# Editing a minibinder against an HTH hxlR-type domain

The target is an HTH hxlR-type domain-containing protein.

Target sequence: MARARASAPSDRFCPVLDAIGVLQGKWTMQIVHALMDGPMGFNELARAIGGCNPSTLAQRLETLVGLDLLARRVEASSPPRTLYSLTAAGAALQPVVAAIDDWGRRHLRRERVQAVRRAATRARESRTGR

Starting minibinder: MTEDERLARILFGRARRLYEALKKKDPEKAERFARFAKKELEFQKDPLEAAKTLYAMAKSLYSQ

Folding the sequences together gives this model.
């Protein structure tokens, strides 16, 4: 009974799961958070995020524009400059960012998070033989 | 006045009222909104789209 129902062609559109699928994309939340202080150019965003491959950042920005979370405008300058800003839909993510921040402040212990990150870095470095 | 101009005025007014309330509730967030709004008005040339974005940001900052 339950398995037959789950196996049927499904219009199981779960807004939460759809939203998670969008937001878990690399750099997505960092881009949104950076733009909450106003429009930025590509190089400004790259600096604000830090450690982001430019090709990856460009692809992510294009995806977010396609989802109508960002607006893009090309300024007629010399050389031309692309600016990004949040749309109304993108701006509506502010409470989500705030909730993530609040949850992290309340429930993540900084020293444990840093210890896990150091362990992950050491494992990655030993793979490269350095 | 066009329908777009009328709607833009309504949404700007709503955003302004939320901003004024936000100044009392959480001055730090109100300052963030003001900085965002200044840059958005320079970025967005369509008044209705600017109004929609500012209203959405004001609502988001005010409500959590």

Every structure and change in binding described here is a computer prediction, not an experimental observation.

## The binder's second and third helices and the loop between them

The first mutant combines K39R in binder helix 2, K45W in the following loop and A56Q in helix 3, and it comes out behind the starting design in the prediction. Neither sequence has a reliable placement on the target, so contacts cannot explain the difference. The starting design remains the template, the best design so far and the one the next edits are made on.

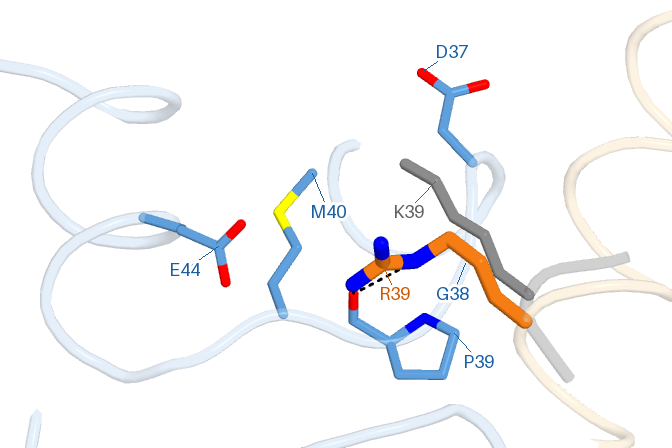
K39R near target D37, G38, P39, M40 and E44, with the old side chain gray, the new one orange and target residues blue. Here and below, any dashes link polar atoms that lie close in one sampled model; the discussion ignores those that don't recur across predictions.

K39R and A56Q, this time with L61F in helix 3, come out about level with the template. The edits keep the charge at 39 and add bulk at 56 and 61, but the binding position stays uncertain. None is kept.

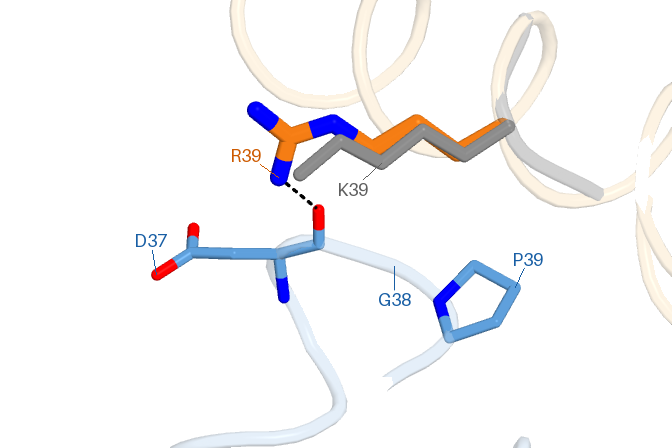
K39R beside target D37, G38 and P39.

On its own, K45W falls behind in the prediction. Trading a flexible, charged lysine for a large aromatic ring is not enough to locate the binder on the target, and there are no dependable contacts to interpret.

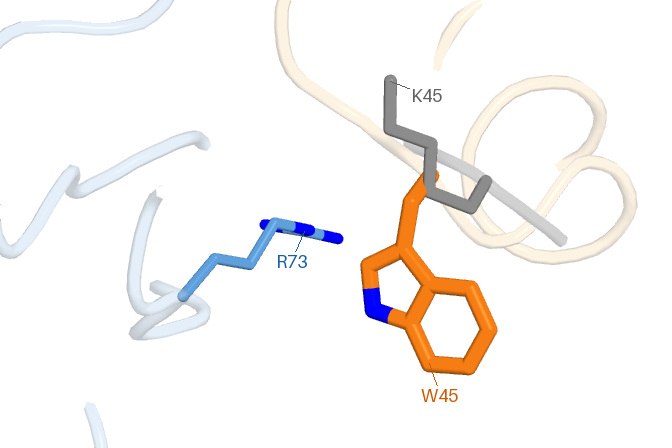
K45W with target R73.

Next come E40Y and F43T in helix 2, with S60T in helix 3, and the mutant finishes behind the template. One aromatic ring is added and another removed, but the model still cannot place the binder with confidence, leaving the cause unclear.

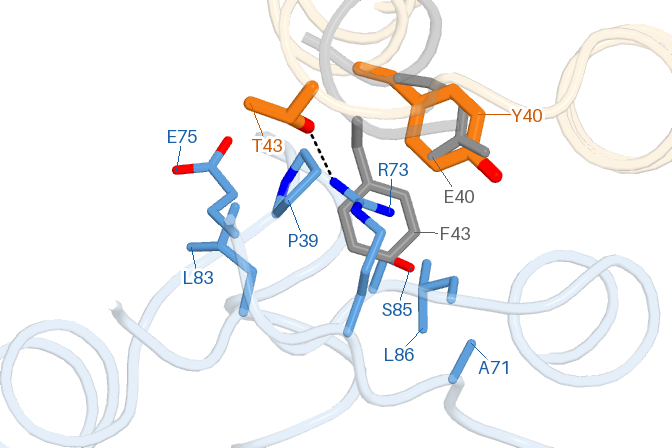
F43T and E40Y among target P39, A71, R73, E75, L83, S85 and L86.

With K39R, E40M and K45W together, the prediction puts the mutant far ahead, and a well-defined complex appears. Binder R39 rests against target G38, hydrogen-bonds to the backbone of P39 and forms a salt bridge with E44. Binder M40 packs against the same proline. W45 lies across target P39 and the strand residues A71, R73, L83, Y84 and S85.

Arginine suits a spot offering both a backbone acceptor and an acid, while methionine and tryptophan can cover nonpolar surface. K39R and K45W have already appeared without a gain, so the edits probably work together, although E40M is never tested alone. This mutant becomes the template.

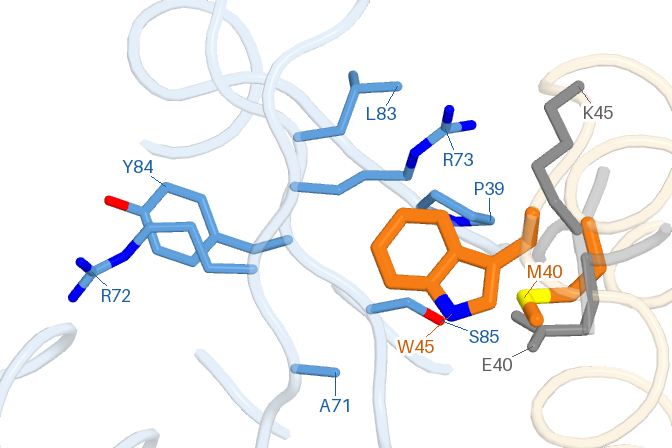
K45W and E40M against target P39, A71, R72, R73, L83, Y84 and S85.

## Helix 3 and the end of helix 2

A56Q, now a single edit, comes out ahead in the prediction and is carried forward. The binder's alanine reaches only target A88, whereas glutamine extends along that target helix to A91 and A92. Those small alanines plausibly leave room for a longer side chain, whose carbons can pack while its amide stays near water. The same edit was present in mutants that made no progress, which suggests that its value depends on the rest of the interface being in place.

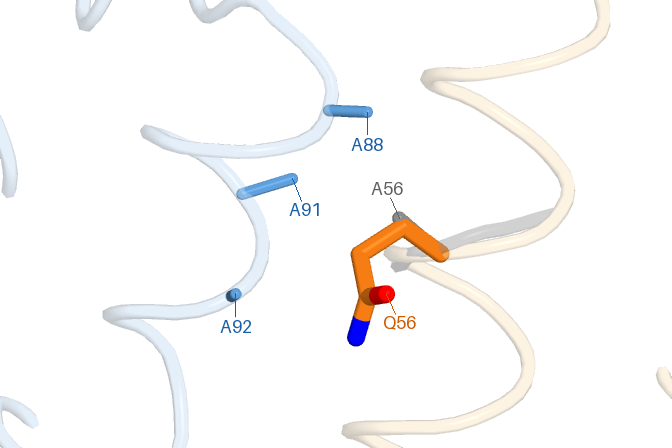
A56Q alongside target A88, A91 and A92.

The combination of F43M, Q56L and M57F lands far behind. In the template, binder F43 contacts target P39, E75 and L83, Q56 covers the alanine patch, and M57 sits against M36, A91 and Q94. The mutant has no trustworthy binding position. A rigid ring may fit poorly at 57, or leucine may be a poor substitute at 56, but the effects cannot be separated.

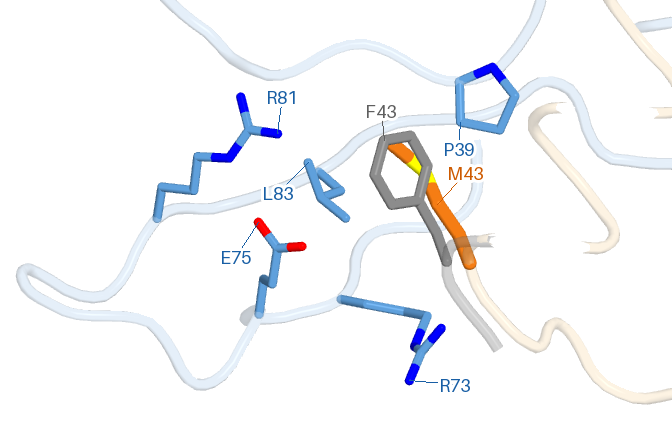
F43M with target P39, R73, E75, R81 and L83.

E49L, in helix 3, moves the design ahead in the prediction and joins the template. The glutamate makes no lasting contact with the target, while leucine packs against A71. A nonpolar side chain is a natural partner for that alanine's methyl group. Other contacts appear too: binder M40 reaches target S85, W45 reaches R72, and T53 hydrogen-bonds to the backbone of L86. The gain may therefore reflect closer seating of the whole binder as well as the new local packing.

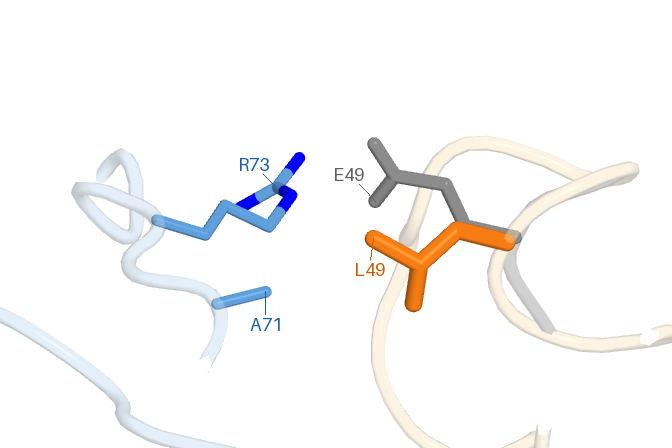
E49L near target A71 and R73.

A mutant carrying R35K and F43M in helix 2, plus Q44E in the loop, comes out ahead and becomes the template. Binder position 35 only grazes target D37, with either side chain. M43 keeps the phenylalanine's contacts with target P39 and L83 but loses E75. Binder E44 gives up the glutamine's backbone-mediated hydrogen bond to target R73 and merely brushes that residue, while L49 gains contact with target T87.

These contacts do not clearly explain the improvement, and no one edit can claim it. They do show that methionine can be accommodated at 43, making F43M a less likely culprit in the earlier mutant that also changed 56 and 57.

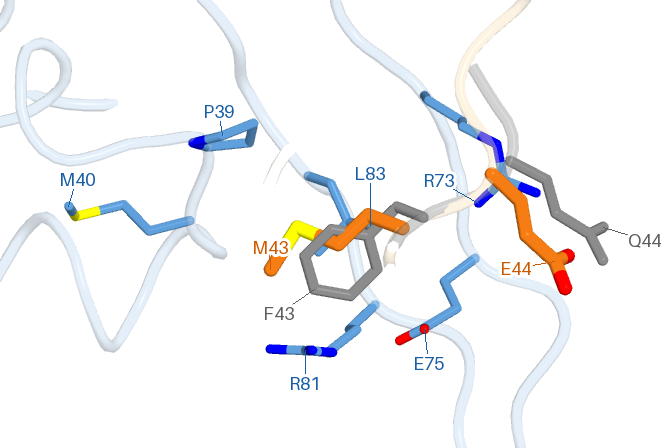
F43M and Q44E near target P39, M40, R73, E75, R81 and L83.

## Helix 2, the connecting loop and the binder's C-terminus

K35H, F36M and R39F, all in helix 2, leave the mutant far behind in the prediction. Template K35 is peripheral, but F36 packs against target M36, G38 and L86, and R39 supplies the polar links to target P39 and E44. A phenylalanine side chain can make neither that hydrogen bond nor that salt bridge. This is a plausible reason why the binder is no longer placed reliably, though losing the ring at 36 could matter as much.

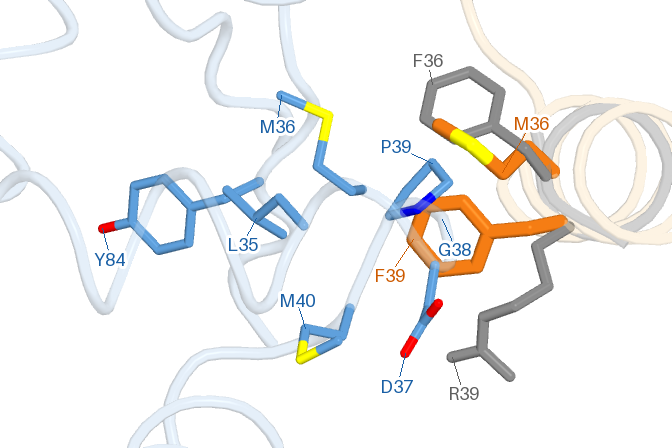
R39F and F36M, overlaid on the earlier design's pose, with target L35, M36, D37, G38, P39, M40 and Y84.

The prediction also places W45Q with Q56L and Q64D far behind the template, and the binding position becomes uncertain. Binder W45 had bridged target P39 and the neighbouring strands, a surface that glutamine is too small to cover. The other edits alter the side chain on the alanine patch and put a charge at the binder's last residue, which had touched target P95. The missing tryptophan is a strong suspect, but Q56L has now appeared in two large setbacks.

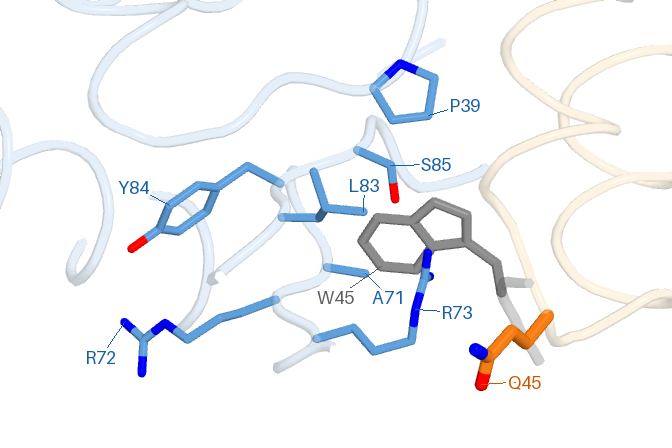
W45Q facing target P39, A71, R72, R73, L83, Y84 and S85.

F36I alone comes out far behind. The template's phenylalanine lies against target M36, G38 and L86, and with isoleucine the model no longer settles on a complex. Since glycine has no side chain, a flat ring can approach the target backbone closely there. Isoleucine is also hydrophobic, but it is shorter and branches next to its own backbone, so this position appears to need shape and reach as well.

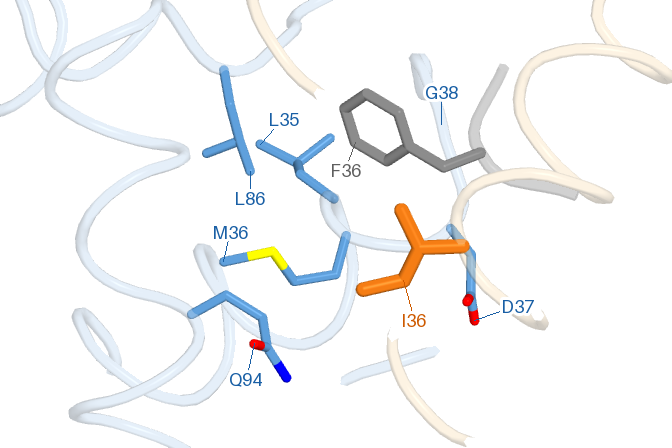
F36I with target L35, M36, D37, G38, L86 and Q94.

## The binder's helices along target residues 85 to 88

For T53L, in helix 3, the predicted result is far behind the template, with no dependable placement. Binder T53 hydrogen-bonds to the backbone of target L86 and A88 and packs against T87. Leucine has no hydroxyl and takes up more room, so it probably both removes polar bonding and crowds the target backbone. Compare position 49, where leucine helps beside a methyl group: the same side chain can be useful or costly depending on what it faces.

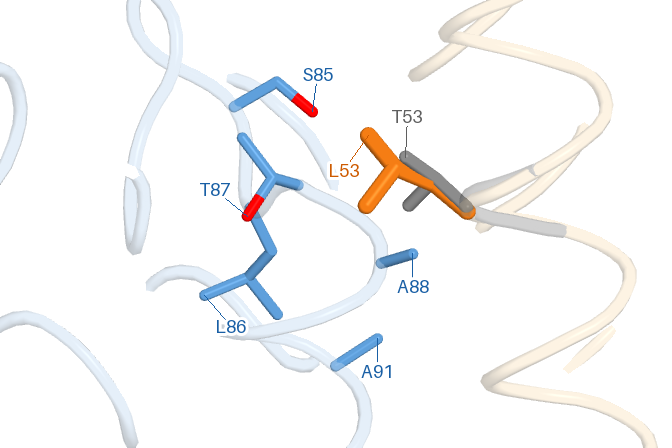
T53L, superimposed on the earlier design's pose, beside target S85, L86, T87, A88 and A91.

Putting together F36M, R39N and K52V sends the mutant far behind in the prediction, again without a well-defined complex. Binder K52, in helix 3, only skims target A88, so the helix 2 edits are likelier causes. Methionine removes the ring from the patch around target G38. Asparagine can hydrogen-bond, but it lacks arginine's length and the charge needed for a salt bridge with target E44. This mutant cannot tell us which loss costs more.

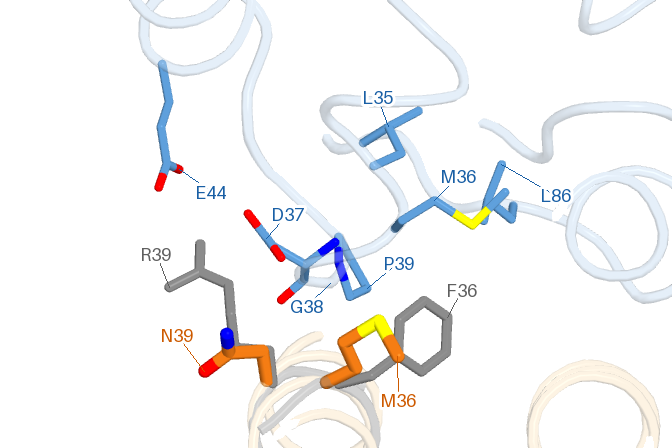
F36M and R39N, laid over the earlier design's pose, with target L35, M36, D37, G38, P39, E44 and L86.

The single edit L49Q comes out far behind. Leucine packs against target A71 and T87, whereas glutamine keeps only a faint contact with A71. Both glutamate and glutamine have now fared worse than leucine here. Removing the original negative charge thus seems insufficient, and nonpolar packing is the likelier source of leucine's advantage.

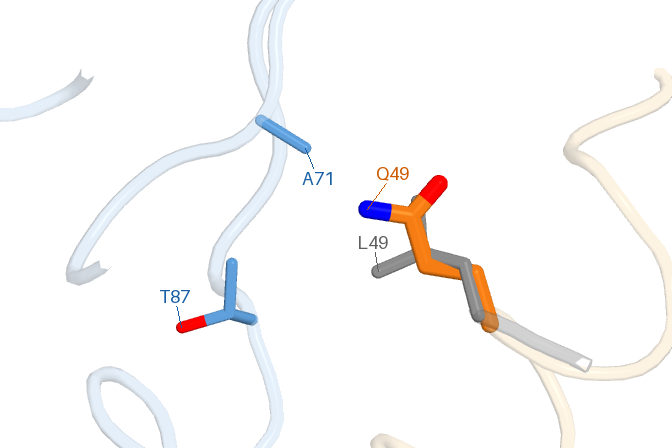
L49Q with target A71 and T87.

## Binder positions 40 and 45 around target P39

M40I, W45E and Q56A together finish far behind in the prediction, and the binder's placement is lost. The edits change the side chain touching target P39 and S85, replace the broad tryptophan ring with a small acid, and undo the extension toward target A91 and A92. Glutamate might seem a match for target R73, but any such attraction does not rescue this combination.

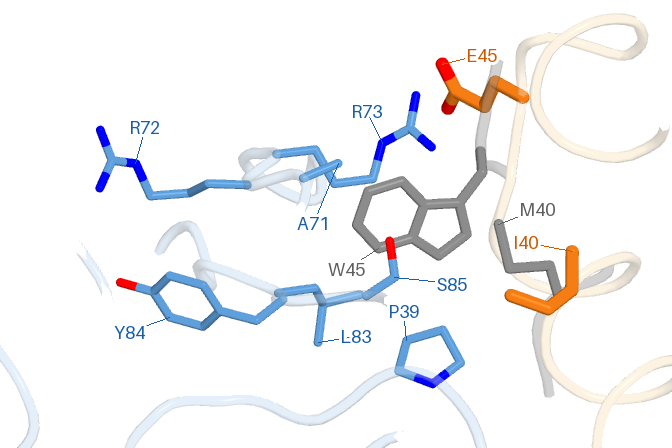
W45E and M40I near target P39, A71, R72, R73, L83, Y84 and S85.

By itself, M40I still comes out far behind, with no reliable complex. Binder M40 reaches target P39 and S85 with a long, flexible, unbranched side chain. Isoleucine may be too short, or too bulky near the helix backbone, to do the same. This edit alone is enough for a large setback, so the preceding mutant says little about positions 45 and 56.

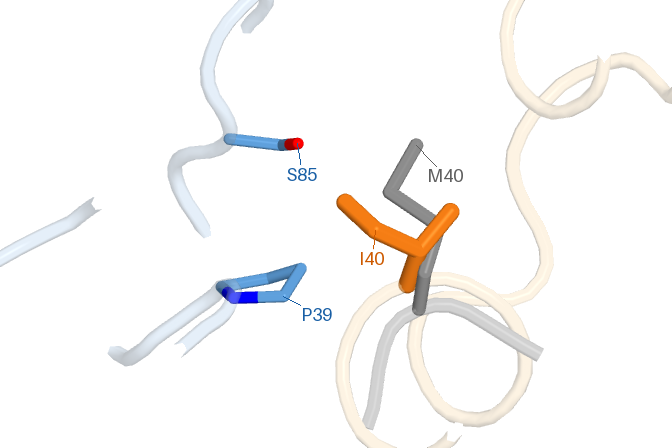
M40I, overlaid on the earlier design's pose, beside target P39 and S85.

## The whole interface

The best design is the template that emerged from the R35K, F43M and Q44E mutant, and it also carries K39R, E40M, K45W, E49L and A56Q. It comes out far ahead of the start in the prediction, with a confidently modelled interface.

Final minibinder: MTEDERLARILFGRARRLYEALKKKDPEKAERFAKFAKRMLEMEWDPLLAAKTLYQMAKSLYSQ

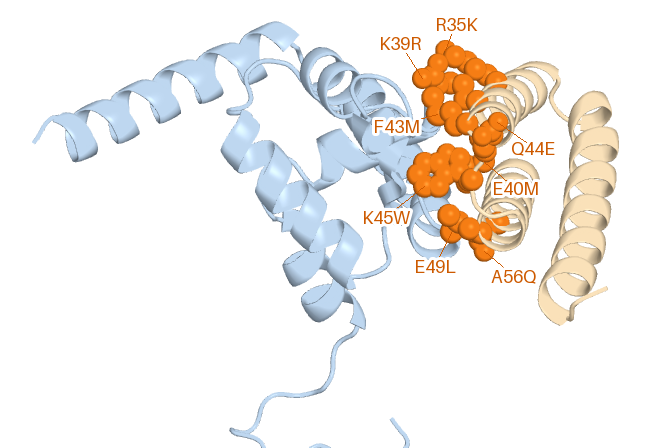
The final complex, with the target pale blue, the binder pale orange and the side chains that differ from the start shown as orange spheres.

The predictions favor a binder that wraps the target loop at G38 and P39 and extends over the adjoining strands and the helix beginning at A88. In binder helix 2, that means an aromatic ring at 36 and a flexible, unbranched methionine at 40. Methionine also serves at 43. Arginine at 39 pairs with target E44, and tryptophan at 45 spreads across the strands, although support for these two comes from combined edits and modelled contacts.

In helix 3, the predictions favor nonpolar leucine at 49, a small hydrogen-bonding threonine at 53, and glutamine over alanine at 56. Binder M57, S60, L61 and Q64 continue the interface toward target Q94 and P95, but their individual preferences remain untested.

The clearest things to avoid, each a large predicted loss as a single edit, are isoleucine at 36 or 40, glutamine at 49 and leucine at 53. Hydrophobicity alone is a poor guide on this target: the favored side chains match the shape of each nonpolar patch while preserving hydrogen bonds to the exposed target backbone.